The target is a response regulator receiver protein from Solidesulfovibrio.

Target sequence: MTSERIRVLIIDDEALLGLAAQDYLEDEGRFEAFVAEDAESGLDLLRRQAIDVCLVDLRLPGSSGIEFMLQAQDLYPALRFLVHTGSPEEQFPKAIMQDIPGFRGVLYKPVADMEVIVRALDNALR

Starting minibinder sequence: MAETEEERERRYRRNYPYLMYLAEKIVEAKGEKRERLIEAFREVMARNGLSEEGDRAIEELERIRERGVDEEEKERVVDDYARLLAEAEEAQ

Here is the predicted structure of the unmutated complex.
């Protein structure tokens, strides 16, 4: 029997957010969640683990979430992305959407409750 | 100056839902899952220079768990540590 869980990679250097989101998604029951605290660790995990969707912070230590998505999309054409950002001023997805065909939307921090993340993942996987 | 206080308040509001979720799970979860959450929470607090505060938070949550649900006390614990984290993140 193969796994039926949706595999989510959370790339965010805010450790509390990663921990809470991972636990919530796994408790929901349809997801298996992984956490990487920077782009390099995220790319390493993608090489070792099949992932269906990434939740990506635009601001990462030493790099850009946009650069992560560009690199990951080139390597994994079926991978999908949600952006998870703390700044409304960083809303520039239209130009980026053409370069990242797996881009599926933006979540703004803080989410009011964790179910918001689940709904966004469901929309991203349609 | 006003900017700094606004930033601290934003970090507090950002962290609060996640801390509330974790506090609820630490109070209600069982077995290995609970122990992993406690250890991960301690690690996060320690990285922010708040090791003693993290240990105290866990001790307070354990008392809540043992006595049964007291939502007001749980909310006070979460509020206290969300503010501490917002201050610690600013300093780093």
């Amino acid at each position: 029997m193969t796994s039926e869980r949706i595999r989510v990679l959370i790339i965010d250097d805010e450790a509390l957010l990663g921990l809470a989101a991972q636990d919530y998604l796994e408790d929901e029951g349809r997801f298996e969640a992984f956490v990487a605290e920077d782009a390099e660790s995220g790319l390493d995990l993608l090489r070792r683990q099949a992932i269906d969707v990434c939740l990506v912070d635009l601001r990462l230590p030493g790099s850009s979430g946009i650069e992560f998505m560009l690199q990951a999309q080139d390597l994994y054409p079926a991978l999908r992305f949600l952006v998870h950002t703390g700044s409304p001023e960083e809303q520039f997805p239209k130009a980026i959407m053409q370069d990242i065909p797996g881009f599926r939307g933006v979540l703004y921090k803080p989410v009011a409750d964790m179910e918001v993340i689940v709904r966004a993942l469901d929309n991203a996987l349609r | 100056m006003a900017e700094t206080e606004e930033e601290r308040e934003r970090r507090y509001r950002r962290n609060y839902p996640y801390l509330m979720y974790l506090a609820e799970k630490i109070v209600e979860a069982k077995g290995e899952k609970r122990e992993r959450l406690i250890e991960a929470f301690r690690e996060v607090m320690a990285r922010n220079g708040l090791s003693e505060e993290g240990d105290r938070a866990i001790e307070e949550l354990e008392r809540i768990r043992e006595r049964g649900v007291d939502e007001e006390e749980k909310e006070r614990v979460v509020d206290d540590y969300a503010r501490l984290l917002a201050e610690a993140e600013e300093a780093q």

All structures and binding outcomes here come from computed models of the complex, not from measurements.

The first design tests Arg14Thr in silico, and it looks like an upgrade. Arg14, in the binder's first helix, forms a salt bridge with target Glu14. The shorter threonine gives this up and rests against target Lys109, while binder Tyr18 gains a hydrogen bond to target His84 and binder Leu22 reaches target Leu16. A compact side chain may let the helix settle more favorably, outweighing the lost charge pair. This design becomes the running best.

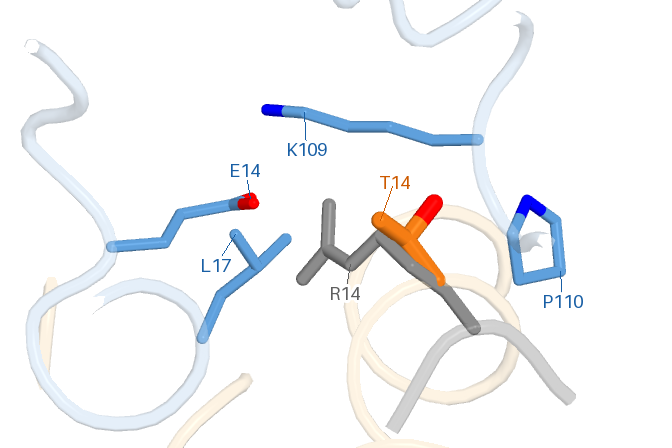
Arg14Thr, with the old side chain in gray, the new one in orange, and target Glu14, Leu17, Lys109 and Pro110 in blue. Each close-up shows one of several predicted models, with close polar atoms joined by dashes; the description keeps to bonds found in a majority of the models.

Pro17Phe + Tyr18Ala + Leu84Lys is expected to raise affinity over the running best. In helix 1, Phe17 keeps the proline's contact with target Pro110 and extends to Ala112 in the same loop. Binder Tyr18 had lain against target Leu17, Ala20, Pro110, Val111 and Met114; alanine meets only target Leu16 and cannot keep the tyrosine's hydrogen bonds. Binder position 84 makes no lasting contact in either form. Elsewhere, binder Glu7 gains a salt bridge to target Arg59, and binder Thr14 shifts onto target Leu17. The helix appears to reseat itself, although no single edit can take the credit. All three are carried forward.

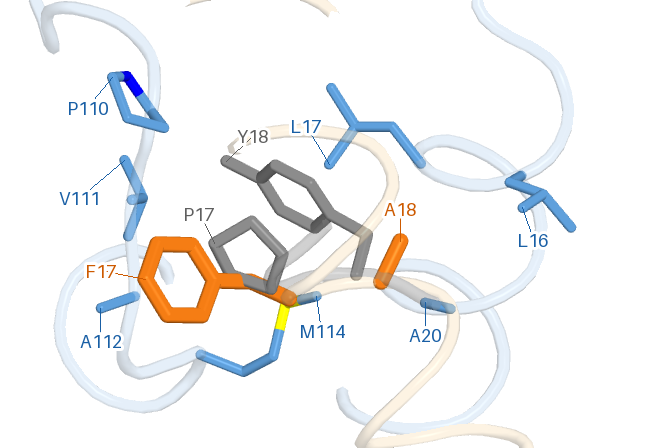
Tyr18Ala and Pro17Phe beside target Leu16, Leu17, Pro110 and Ala112.

With Thr14Leu + Phe41Tyr, the binder is predicted to hold the target much more loosely. Leu14 leaves target Leu17 for Lys109 and Pro110, and binder Phe17 slips off target Ala112. In helix 2, Tyr41 touches target Leu16 just as phenylalanine did. A larger residue at 14 may disturb the helix, or the added hydroxyl at 41 may suit its nonpolar surroundings poorly. Neither edit is kept.

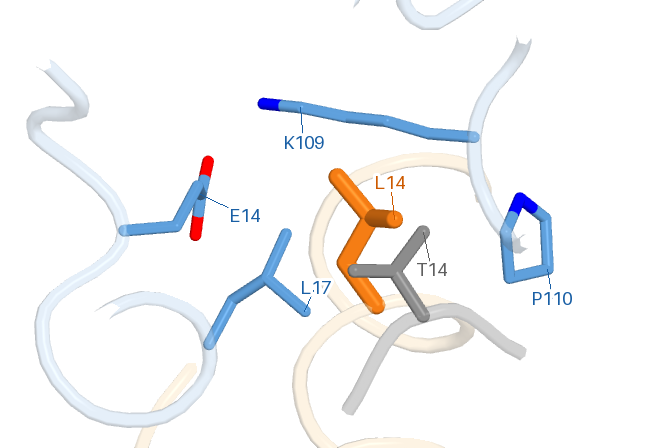
Thr14Leu with target Glu14, Leu17, Lys109 and Pro110.

Following Leu22Gln + Leu85Phe, modelled binding is sharply reduced. In the running best, binder Leu22 covers target Leu19 and Ala20, and Leu85 in binder helix 4 touches target Leu16. The variant cannot be placed reliably on the target, so its contacts are unknown. A polar amide on a hydrophobic patch is one plausible cost, and extra bulk at 85 is another. The pair is discarded.

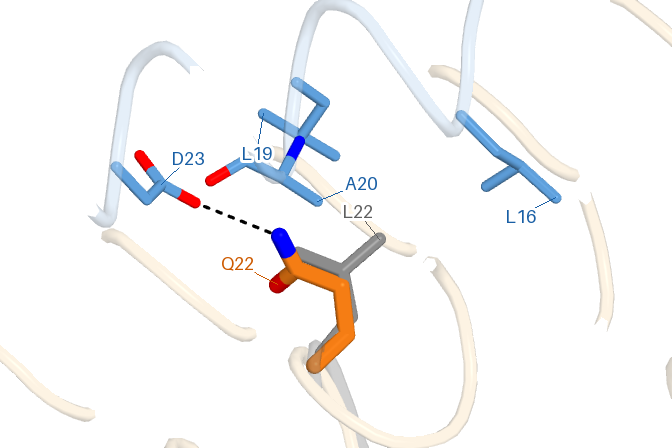
Leu22Gln with target Leu16, Leu19, Ala20 and Asp23.

Arg11Glu + Arg47Glu makes predicted binding weaker. Binder Arg11 pairs with target Glu14, and binder Arg47 with target Glu37. After the charge reversals, Glu11 sits near a like charge and Glu47 has no stable partner. These acidic target loops appear to favor positive side chains, and both arginines stay.

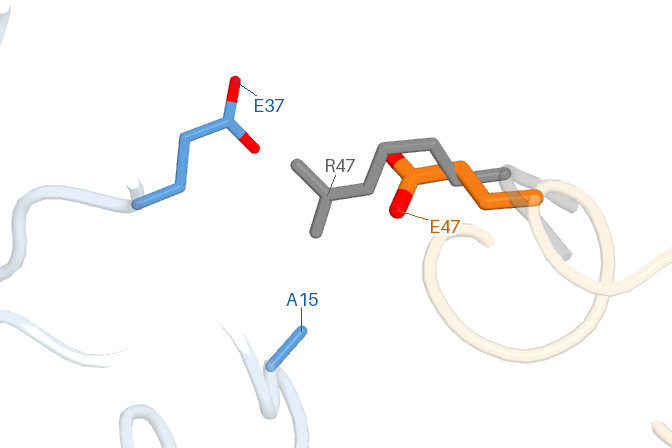
Arg47Glu with target Ala15 and Glu37.

As a result of Arg10Lys + Leu22Trp, much computed affinity is lost. Binder Arg10 forms a salt bridge with target Glu14 and lies along target Gly86 and Lys109, whereas lysine only grazes the surface around Gly86. Trp22 still covers target Leu19 and Ala20 and adds a hydrogen bond to the backbone of target Leu16, but binder Ala40 and Phe41 lose their contacts. The large indole may prop helix 2 away from the target. The running best is unchanged.

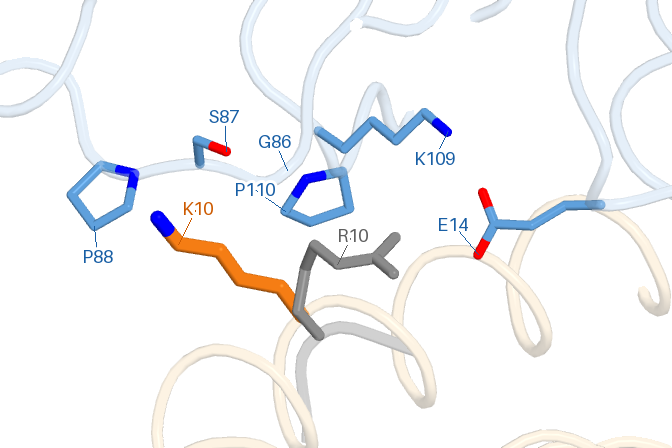
Arg10Lys with target Glu14, Gly86, Ser87, Pro88 and Lys109.

Checked in silico, Ala18Gln + Tyr21Trp + Arg47Glu looks like a severe downgrade. The edits replace the small alanine facing target Leu16, the tyrosine that hydrogen bonds to target Asp23, and the arginine paired with target Glu37. No trustworthy arrangement of the complex emerges, so the loss cannot be divided among them. None is retained.

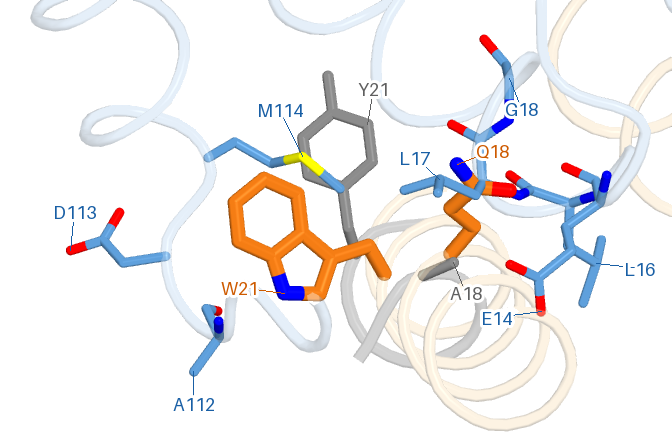
Tyr21Trp and Ala18Gln, laid onto the earlier design's pose, with target Leu16, Leu17, Ala112 and Met114.

Arg10Asn is expected to leave affinity about intact. Asparagine gives up the salt bridge to target Glu14 and only brushes target Gly86, Lys109 and Pro110. The arginine's contacts therefore seem to add little, which points toward Leu22Trp as the likelier cause of the loss with Arg10Lys + Leu22Trp. With no clear gain, the running best keeps Arg10.

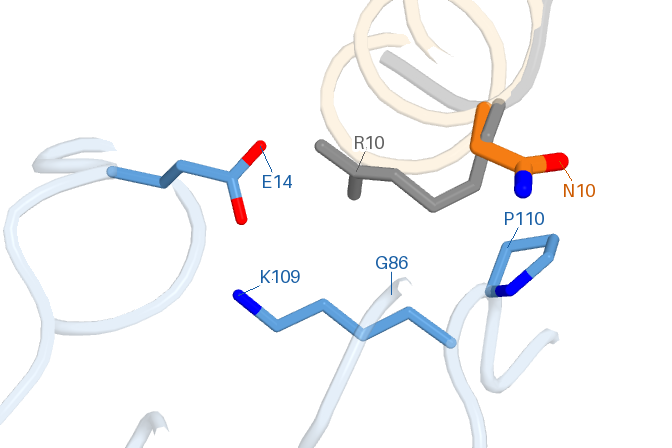
Arg10Asn with target Glu14, Gly86, Lys109 and Pro110.

Once Ala18Arg + Leu19Lys is introduced, the binder is predicted to bind far more loosely. Both original binder residues lie against target Leu16. The variant's placement is too uncertain to read contacts from, but long, positively charged side chains are probably poor partners for that hydrophobic residue. Both edits are dropped.

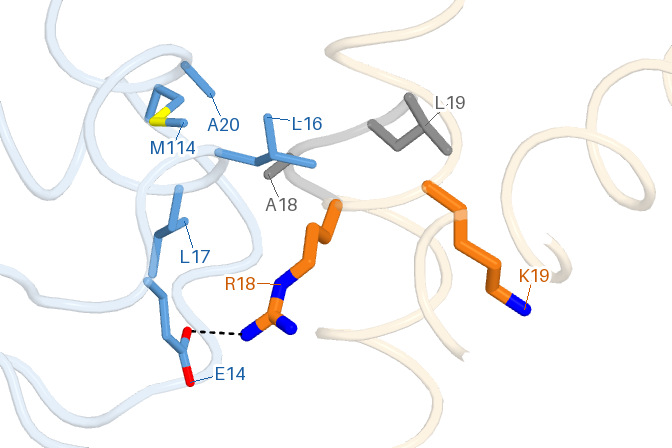
Ala18Arg and Leu19Lys with target Glu14, Leu16, Leu17 and Ala20.

Following Lys74Leu + Leu85Gln, modelled binding is enhanced. Both positions lie in binder helix 4. Residue 74 has no persistent target contact before or after, and Gln85 touches target Leu16 as leucine did. Binder Glu89 now rests against target Glu14 despite their like charges, while binder Leu37 eases away from target Asp23. These contacts do not explain the gain. The two edits enter the running best together.

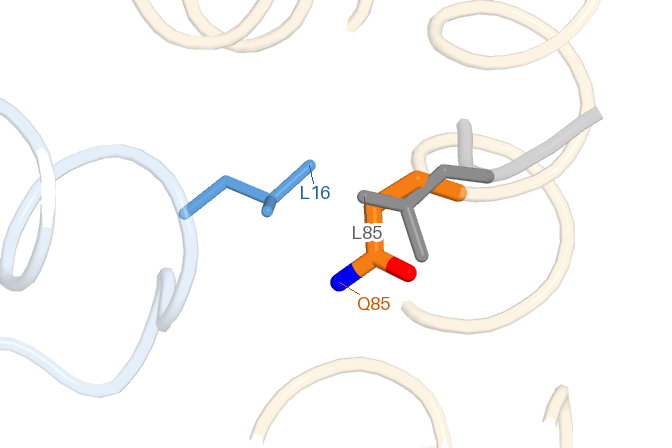
Leu85Gln beside target Leu16.

Arg10Asn + Asn15Val + Met45Trp makes essentially no difference to predicted binding. Asn10 keeps contact with target Pro110 but releases Lys109. Val15, like the asparagine before it, only skims target Glu14 and Leu16, and Trp45 in helix 2 just reaches target Leu16. These binder positions appear peripheral, although opposing effects could be cancelling. The edits are not adopted.

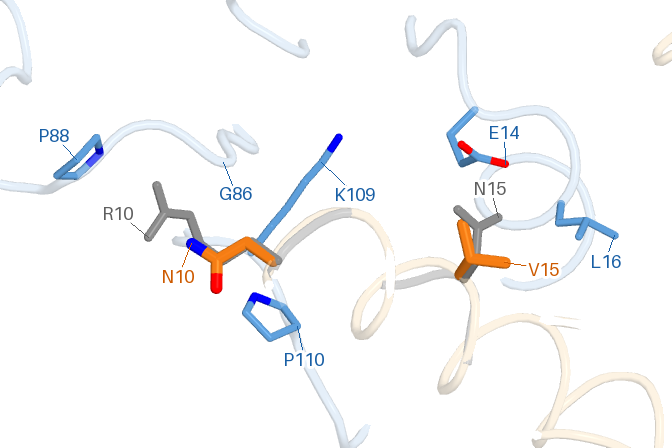
Arg10Asn and Asn15Val with target Glu14, Leu16, Lys109 and Pro110.

As a result of Ala40Ile, computed affinity falls steeply. Both side chains, in binder helix 2, touch target Leu19, but with isoleucine, binder Arg11 and Glu89 lose their contacts with target Glu14. Alanine probably fills the available space already, so a branched replacement may displace the binder even though its hydrophobic chemistry matches. Ala40 stays.

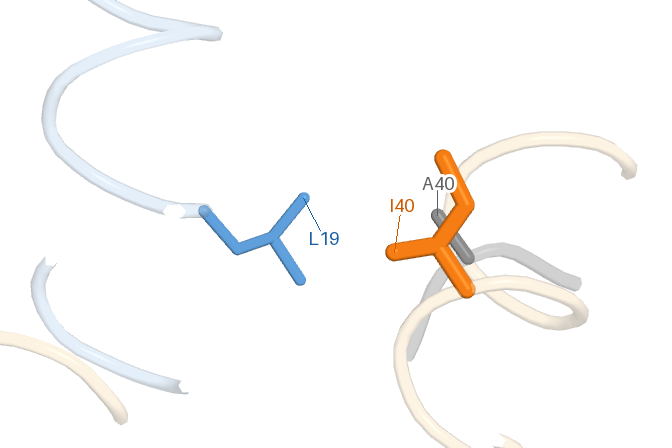
Ala40Ile beside target Leu19.

Modelled on the running best, Leu37Ala looks like a major downgrade. Leucine and alanine at this helix 2 position both make only glancing contact with target Asp23, and the changes appear among their neighbors. Binder Leu22 and Ala40 come away from target Leu19, and target Asp23 trades its salt bridge with binder Lys33 for one with binder Lys25. Leu37, which is kept, seems to brace the residues that form the interface.

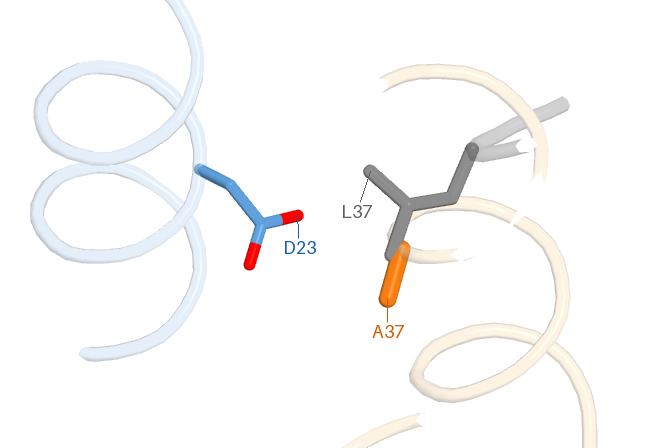
Leu37Ala beside target Asp23.

Ala40Ile + Met45Trp is expected to lower affinity greatly. Ile40 again meets target Leu19, and Trp45 lightly touches target Leu16. Because Ala40Ile alone gives a large predicted loss, it is the likely cause, and the tryptophan does not rescue it. The contacts with target Glu14 survive this time, which suggests that the difficulty lies in the fit at position 40 itself. Neither edit is carried forward.

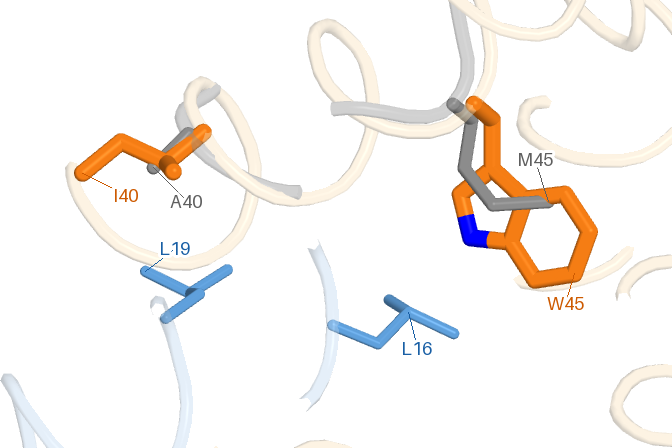
Ala40Ile and Met45Trp with target Leu16 and Leu19.

With Arg10Gln + Lys33Arg + Glu89Gln in place, the binder is predicted to bind more loosely. Gln10 touches target Gly86 and Lys109 instead of Lys109 and Pro110. Arg33 preserves the salt bridges to target Asp23 and Asp27, and Gln89 removes a like charge beside target Glu14. These changes look harmless locally, but binder Arg11 and Lys25 lose their salt bridges to target Glu14 and Asp27, respectively, which may account for the decline. The running best stands.

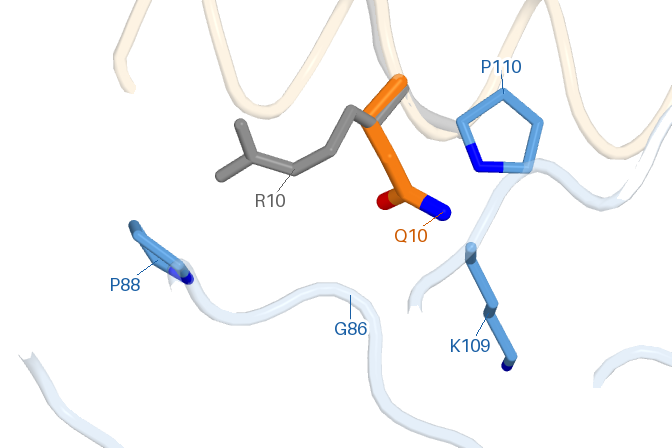
Arg10Gln with target Gly86, Pro88, Lys109 and Pro110.

Following Arg10Met + Lys25His + Gln85Leu, computed binding is greatly reduced. Met10 keeps the contacts with target Lys109 and Pro110, and Leu85 remains on target Leu16. His25, shorter than lysine and mostly uncharged, loses the salt bridge to target Asp27. That is a plausible cost, but the design also reverses one edit of an earlier favorable pair, so the cause remains open. It is set aside.

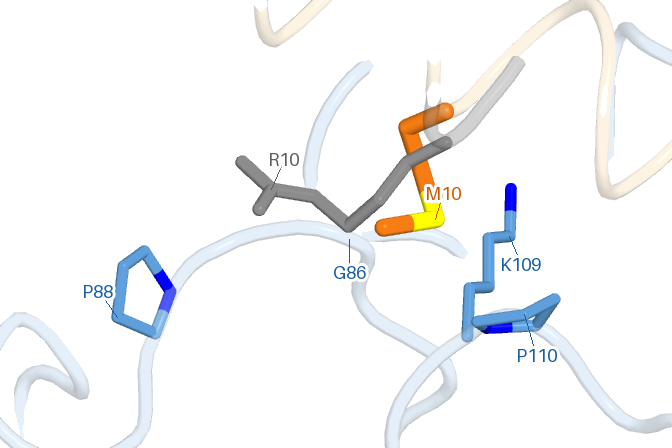
Arg10Met beside target Gly86, Pro88, Lys109 and Pro110.

Asn15Phe + Phe17His + Lys33Val makes predicted binding much weaker. The model finds no dependable docking, leaving only the old contacts as a guide. Histidine puts a more polar ring where binder Phe17 met target Pro110 and Ala112, and valine cannot reproduce the salt bridges from binder Lys33 to target Asp23 and Asp27. Phe15 also adds bulk near target Leu16. Any of these could contribute, and none is kept.

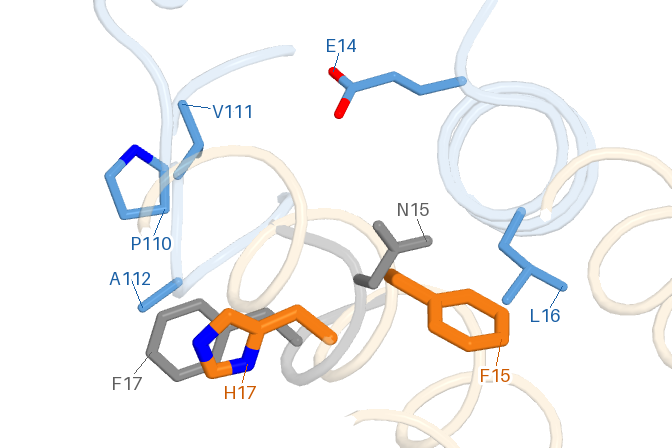
Phe17His and Asn15Phe, laid onto the earlier design's pose, with target Glu14, Leu16, Pro110 and Ala112.

As a result of Tyr21Met, modelled affinity drops. Binder Tyr21 lies against target Ala20, Asp23 and Tyr24, with hydrogen bonds to Asp23 and the backbone of Tyr24. Methionine still touches target Ala20 and Tyr24 and reaches Met114, but makes neither bond. A new salt bridge from binder Lys25 to target Asp23 does not make up the difference. The site seems to prefer a ring with a polar tip, and Tyr21 remains.

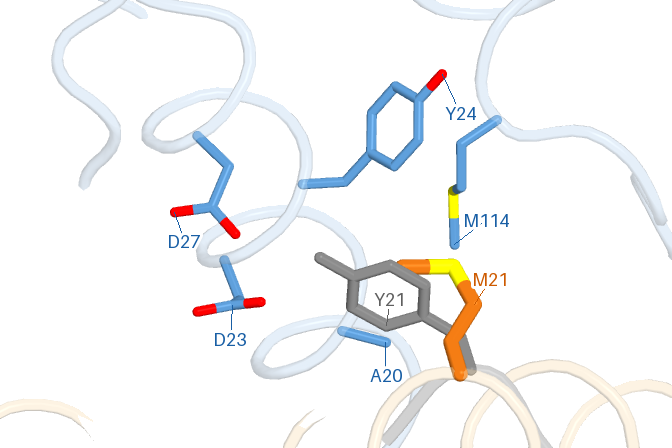
Tyr21Met with target Ala20, Asp23, Tyr24 and Met114.

Tested in silico, Phe41Trp looks like a large downgrade. Binder Phe41 rests on target Leu16, whereas tryptophan leaves it and scarcely reaches target Leu19. The binder's own Leu19 picks up contact with target Leu16, evidently without compensating. The larger ring probably cannot fit where the phenyl ring sits, and the edit is rejected.

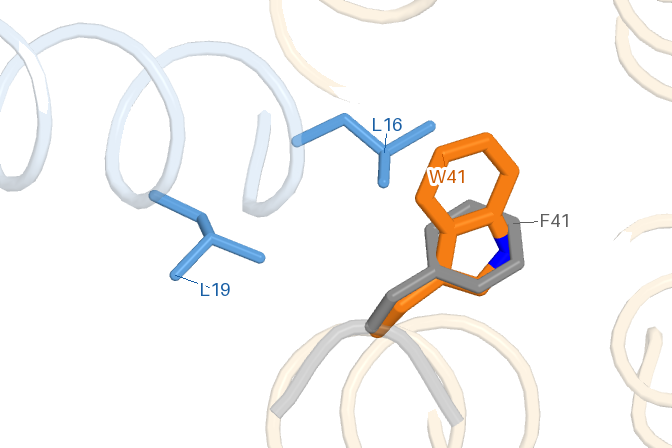
Phe41Trp with target Leu16 and Leu19.

The best design overall carries Arg14Thr + Pro17Phe + Tyr18Ala + Lys74Leu + Leu84Lys + Leu85Gln. It is predicted to bind far better than the starting design, and its interface is modelled with confidence.

Final sequence: MAETEEERERRYRTNYFALMYLAEKIVEAKGEKRERLIEAFREVMARNGLSEEGDRAIEELERIRERGVDEEELERVVDDYARKQAEAEEAQ

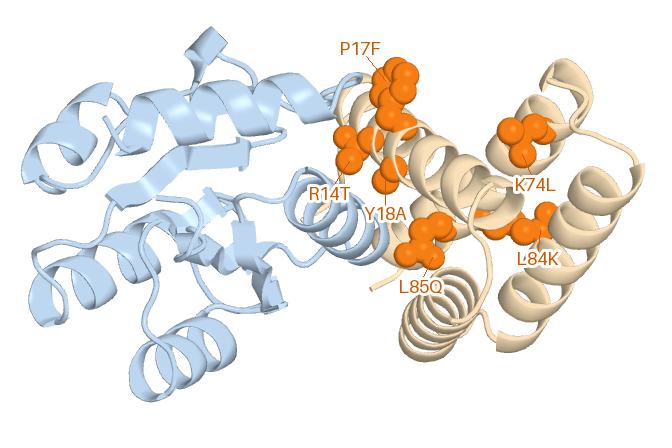
The whole final complex, with the target in pale blue, the binder in pale orange, and side chains that differ from the start as orange spheres.

The predictions favor a binder whose first two helices fit closely around target Leu16, Leu17, Leu19 and Ala20. On the binder, this means compact residues at 14, 18 and 40, leucine at 22, phenylalanine at 41 and valine at 44, with Leu37 as apparent support. Binder Phe17 covers the target loop at Pro110 and Ala112, while binder Tyr21 supplies both a ring and hydrogen bonds at target Asp23 and Tyr24. The evidence is most direct for binder Thr14, Tyr21, Leu37, Ala40 and Phe41, each tested by a single edit.

Around this center, the predictions favor complementary charges: binder Arg11 opposite target Glu14, binder Lys25 and Lys33 opposite target Asp23 and Asp27, binder Arg47 opposite target Glu37, and binder Glu7 opposite target Arg59. Binder position 10 tolerates asparagine, and positions 15 and 45 appear to allow some variation.

The predictions disfavor added bulk at binder positions 40 and 41, trimming Leu37 and replacing Tyr21 with methionine. Less directly, combined edits warn against long polar or charged residues at 18 and 19, a polar or oversized residue at 22, and removing or reversing the positive charges that face the target's acidic side chains.